Q: How does a small helical binder hold a surface where acidic side chains surround a few nonpolar ones? The target is a ChrR-like cupin domain-containing protein from Pseudomonadota.

Target sequence: MASKAFDDSNINWRTIDGFDHIAYHVCDVDAENGIVDLLFKFDANSKIAMHNHMVPYRTLVLQGELRIYRPNGEIKEVRPVGSYVAAAGQGETHTEGGGDEDVIVFFSNRNVKDVVYEILDESGEVMTTFGLPEFSALLEEQRAAGEKCNEPYPVQPSTEAKVEAEASA

Starting minibinder: LTKLERQLVRLNLKARITAFRARKAAERLAAGEDTEETREEYRSLSEKLDRLLAQVAAKAAEVEEERRRQ

A: It has to cover the nonpolar groups while leaving the charges paired or in water. Here the binder's first helix lies across a target helix, a strand and neighboring loops. All structures and outcomes that follow are computed predictions, not measurements.

Q: Each step changes the binder and is compared with the parent, the best design so far. Would ordering p.Arg6Tyr give me a better binder?

A: Yes, it is predicted to bind better, and it becomes the parent. Tyr6 keeps arginine's contacts with target Ala137 and Glu140 and adds Ser136. The ring probably covers this stretch of helix more fully.

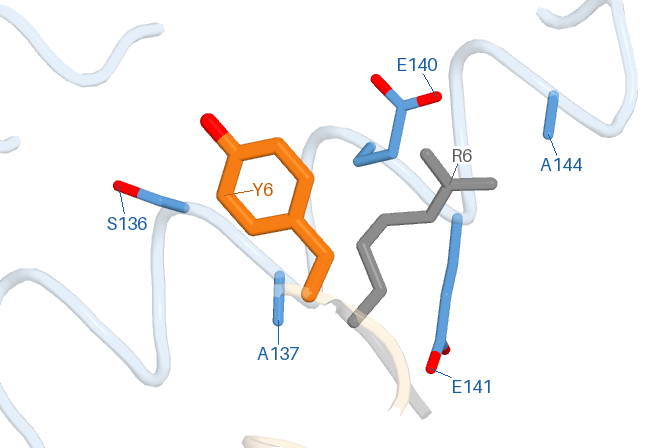
The p.Arg6Tyr change near target Ser136, Ala137 and Glu140, with the old side chain gray, the new one orange and target residues blue. Throughout, dashed lines are the polar contacts of just the one model drawn; the text counts only contacts that most of the models share.

Q: Claim: p.Arg16Lys with p.Phe20Ile beats the parent. Agree or disagree?

A: Disagree; predicted binding is far worse. In the parent, Arg16 hydrogen-bonds to target Thr128 and pairs with Glu134, while binder Phe20 rests against target Asp121, Glu125, Val126 and Met127. The variant cannot be placed reliably, so its contacts offer no explanation.

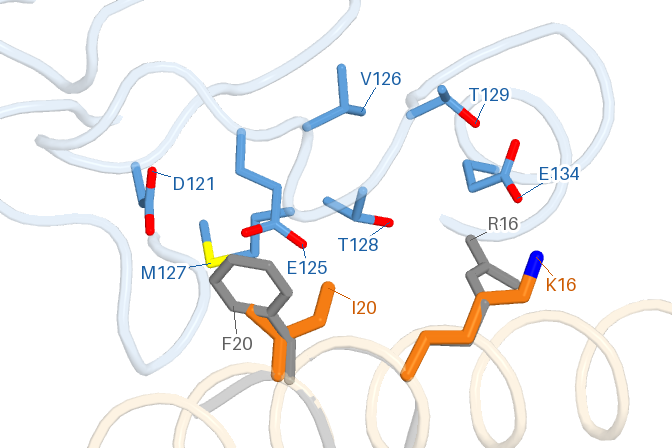
The p.Arg16Lys and p.Phe20Ile changes, laid onto the parent's pose near target Met127, Thr128 and Glu134.

Q: What is the consequence of p.Tyr6Met with p.Phe20Tyr?

A: Decline, predicted to be large. Met6 keeps the same neighbors, but Tyr20 loses target Glu125 and Val126. Binder Leu13 and Ile17 leave target Thr128, although binder Arg21 gains a salt bridge to target Asp17. Neither change can be blamed alone.

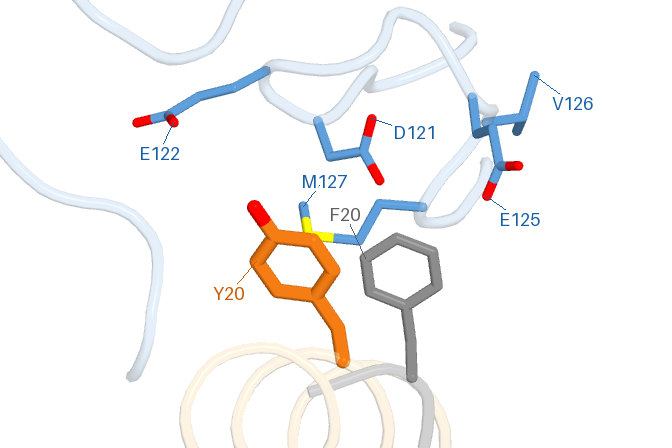
The p.Phe20Tyr change near target Asp121, Glu125 and Met127.

Q: Would p.Arg10Ile with p.Phe20His hurt the binder's grip?

A: No, the modelled grip improves, and both changes carry forward. Ile10 gives up a salt bridge to target Glu141 but stays against Ala137 and Leu138. His20 keeps target Met127 and adds a hydrogen bond to Asp121, which phenylalanine's ring cannot make. Binder Lys24 also gains one to target Ser123. Each new side chain plausibly suits its surroundings, though their contributions cannot be separated.

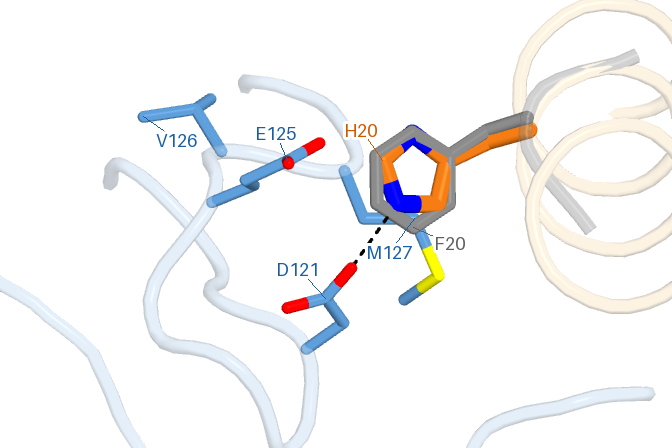
The p.Phe20His change near target Asp121 and Met127.

Q: Would ordering p.Tyr6Phe, p.Arg16Tyr and p.His20Lys together give me a better binder?

A: No, a far worse one is predicted, with no dependable pose. The changes replace the side chains that bond to target Thr128, Glu134 and Asp121, which may account for the loss.

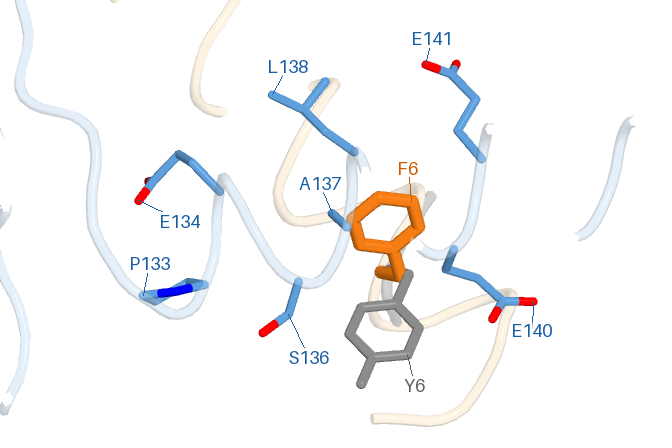
The p.Tyr6Phe change, laid onto the parent's pose near target Ser136, Ala137 and Glu140.

Q: Suppose I claim that p.Leu13Gly with p.Arg16Glu improves on the parent. Do you agree?

A: I disagree; computed binding is much weaker. Leu13's packing against target Phe130 and Glu134 disappears, as do Arg16's bonds. Neither replacement keeps a stable contact, and the binder shifts. Glycine probably leaves a gap and loosens the helix, while glutamate would repel target Glu134.

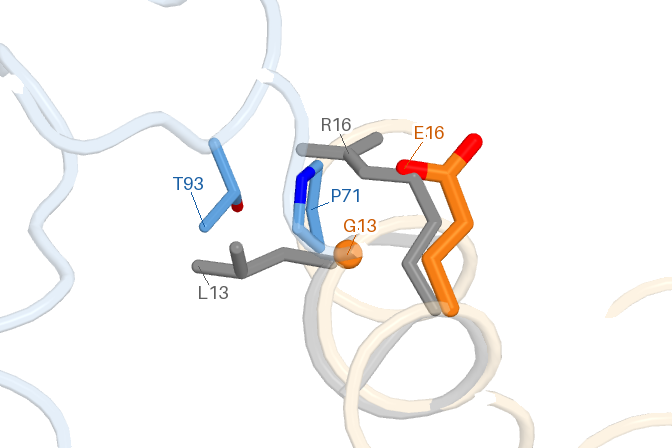
The p.Leu13Gly and p.Arg16Glu changes, with the parent laid onto the new pose and target Pro71 and Thr93 drawn.

Q: What verdict describes p.Arg21Asn with p.Lys24Glu?

A: Decline, and a steep one in the prediction. Arg21 hydrogen-bonds to the backbone of target Gly18, which Asn21 only grazes. Glu24 loses lysine's salt bridges to target Asp121 and Glu125 and its bond to Ser123. Negative charge facing this acidic loop is a likely contributor.

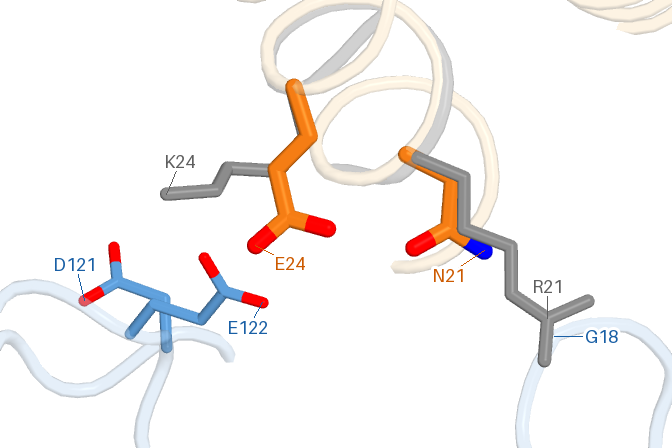
The p.Arg21Asn and p.Lys24Glu changes, with the parent laid onto the new pose near target Gly18, Asp121 and Glu122.

Q: Would p.Lys3Leu with p.Arg16His weaken the hold?

A: No, predicted binding holds steady, and the parent stays. Leu3 brushes target Glu140, where Lys3 has no lasting contact. His16 loses the salt bridge to target Glu134 but lies against Thr128 and hydrogen-bonds to the Met127 backbone. These strand contacts may compensate.

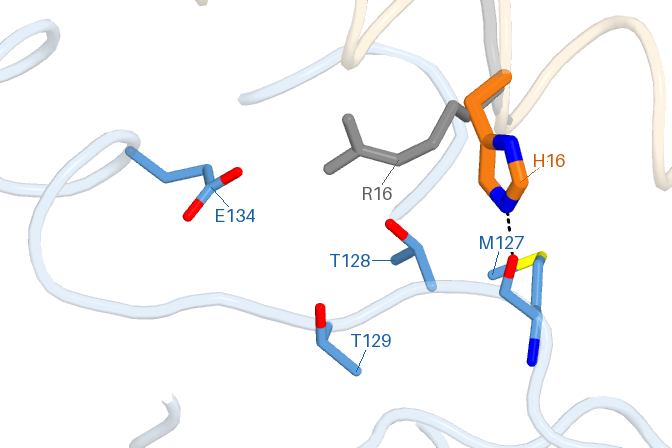
The p.Arg16His change near target Met127, Thr128 and Glu134.

Q: Would I get a better binder by ordering p.Val9Ile, p.Asn12Gln and p.Arg21Leu?

A: Yes, binding is expected to improve, and all three enter the parent. Ile9 touches target Pro133 and Ala137 as valine does, and binder position 12 stays off the interface. Leu21 trades the bond to target Gly18 for packing against Met127. Added nonpolar coverage may help, but no change is isolated.

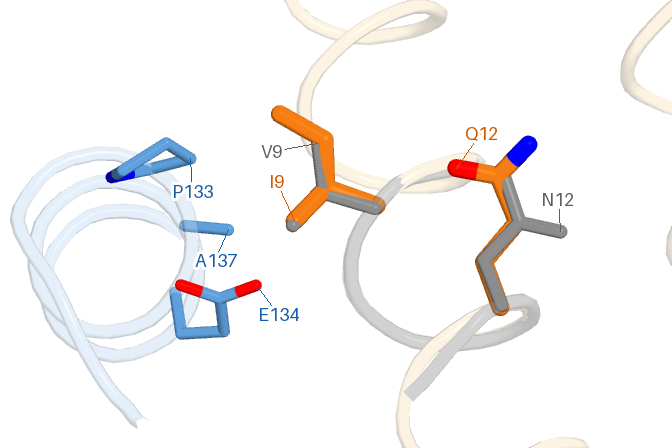
The p.Val9Ile and p.Asn12Gln changes with target Pro133, Glu134 and Ala137.

Q: Claim: combining p.Tyr6Phe, p.Leu13Ile and p.Arg23Lys makes a better binder. Agree or disagree?

A: Disagree; it binds far worse in the model. All three positions keep their partners, including the salt bridge from binder position 23 to target Glu125. Binder Ile10 loses a contact it makes with target Glu141 in this parent, but that hardly explains so large a drop.

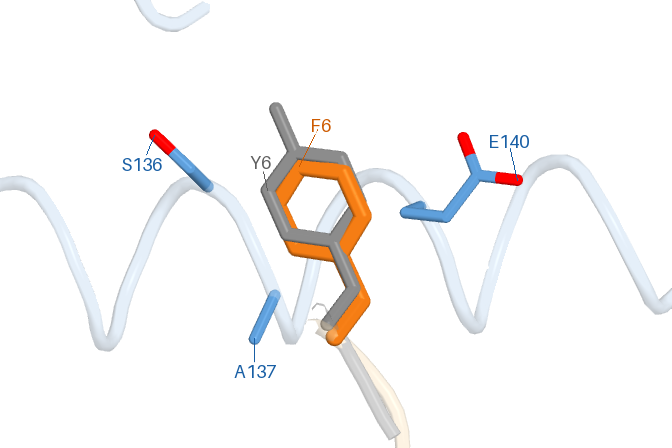
The p.Tyr6Phe change near target Ser136, Ala137 and Glu140.

Q: Can you sum up p.Tyr6Lys, p.Leu13Tyr and p.Arg23Asn?

A: Decline, by a wide computed margin. Lys6 gains a salt bridge to target Glu140 but loses Ser136, and Asn23 lets go of target Glu125. Tyr13 keeps target Phe130 while exchanging Glu134 for target Ile16. The lost charge pair or the bulkier ring could be responsible.

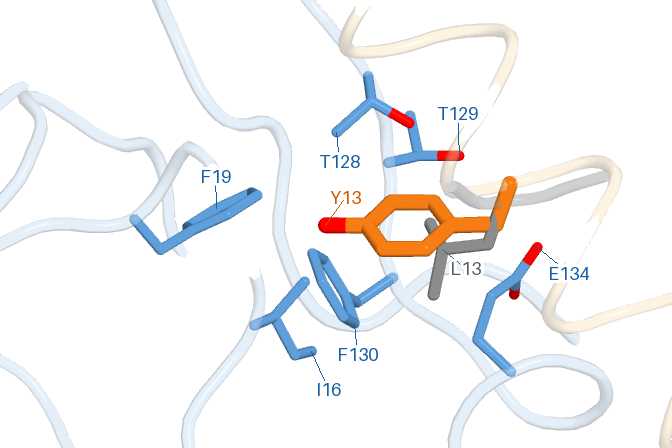
The p.Leu13Tyr change near target Ile16, Phe130 and Glu134.

Q: Would p.His20Glu with p.Lys24Arg hurt the grip?

A: Yes, it is predicted to weaken greatly. Glu20 keeps target Met127 but loses the hydrogen bond to Asp121, which probably repels it. Arg24 pairs with target Glu122 instead of Asp121 and Glu125, so keeping the positive charge does not preserve lysine's network here.

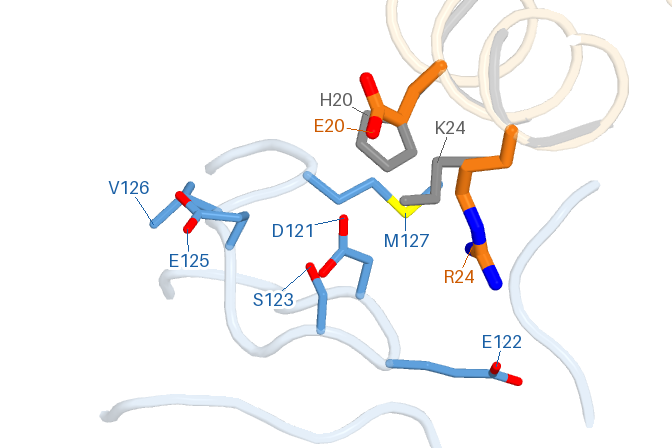
The p.His20Glu and p.Lys24Arg changes near target Asp121, Glu122 and Glu125.

Q: Would ordering p.Leu21Phe, p.Arg23Lys and p.Lys24Asn improve on what I have?

A: No, the prediction is a worse binder. Phe21 keeps target Met127 and adds Gly18, but Lys23 scarcely reaches target Glu125, and Asn24 has no steady partner. Losing salt bridges to the acidic loop probably outweighs any added packing.

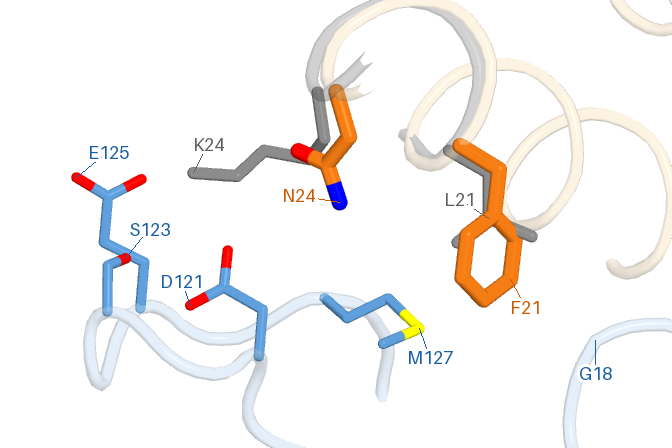
The p.Leu21Phe and p.Lys24Asn changes near target Gly18, Asp121, Glu125 and Met127.

Q: Claim: p.Tyr6His alone beats the parent. Do you agree?

A: I disagree; modelled binding is about equal, so tyrosine stays. His6 keeps target Ala137 and Glu140 but loses Ser136. This suggests that a ring matters more here than the serine contact itself.

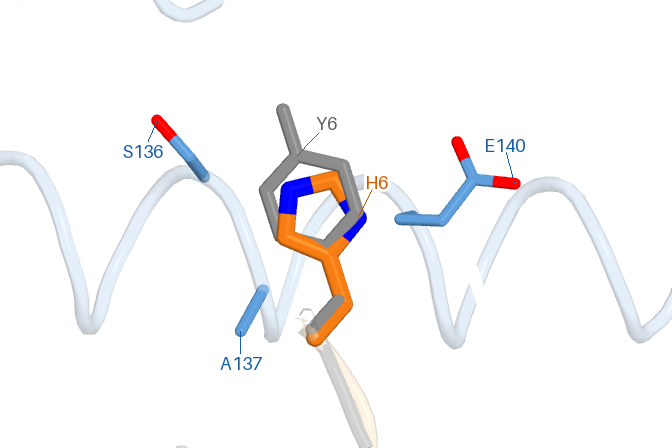
The p.Tyr6His change near target Ser136, Ala137 and Glu140.

Q: What follows from p.Ile17Leu?

A: Decline, according to the prediction. Ile17 sits against target Phe19 and Thr128, whereas Leu17 meets target Gly18, Phe19 and Met127. Binder Arg16 also loses its bond to target Thr128, and binder Leu21 leaves target Met127. Moving the side chain's branch point seems to unsettle its neighbors.

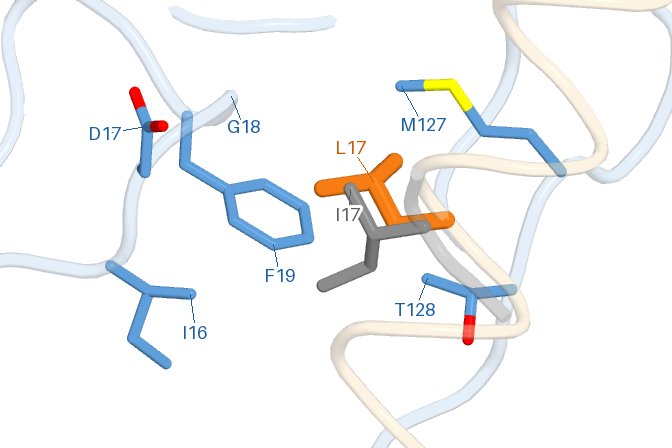
The p.Ile17Leu change near target Gly18, Phe19, Met127 and Thr128.

Q: Would p.Ile9Tyr loosen the binder's hold?

A: Yes, computed binding falls sharply. Tyr9 keeps target Pro133 and Ala137 and gains a hydrogen bond to Glu134, but binder Arg16 loses its bond to target Thr128. The ring may be too bulky for this spot.

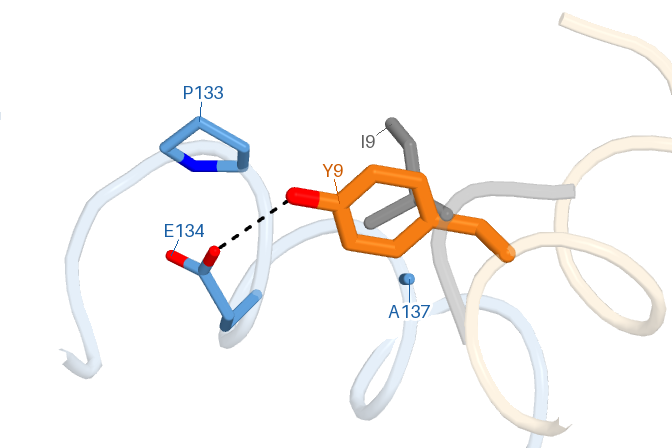
The p.Ile9Tyr change near target Pro133, Glu134 and Ala137.

Q: Which design comes out best overall?

A: The one carrying p.Arg6Tyr, p.Val9Ile, p.Arg10Ile, p.Asn12Gln, p.Phe20His and p.Arg21Leu. It is predicted to bind far better than the start, with a confidently modelled interface.

Final sequence: LTKLEYQLIILQLKARITAHLARKAAERLAAGEDTEETREEYRSLSEKLDRLLAQVAAKAAEVEEERRRQ

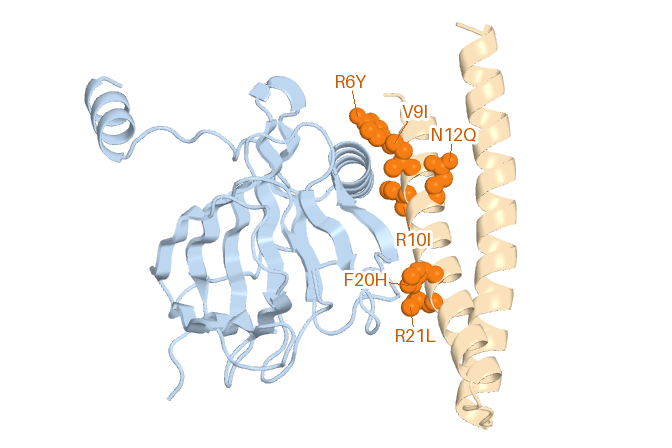
The whole final complex, with the target pale blue, the binder pale orange and side chains that differ from the start as orange spheres.

Q: What does this target want from a binder?

A: The predictions favor a nonpolar stripe with well-placed polar partners. Against the target helix, they favor tyrosine or histidine at binder position 6 and isoleucines at 9 and 10. In the middle, binder Leu13, Ile17 and Leu21 cover target Phe130, Phe19 and Met127, respectively. Binder position 16 suits a side chain that hydrogen-bonds to the strand, as arginine and histidine do. At the acidic loop, binder His20, Arg23 and Lys24 engage target Asp121, Ser123 and Glu125, while Lys48 on the binder's second helix pairs with target Asp17.

The predictions disfavor tyrosine at binder position 9 and leucine at 17. Less certainly, since those changes come in groups, they argue against acids at 16, 20 or 24, replacing Leu13, and giving up the salt bridges at 23 and 24.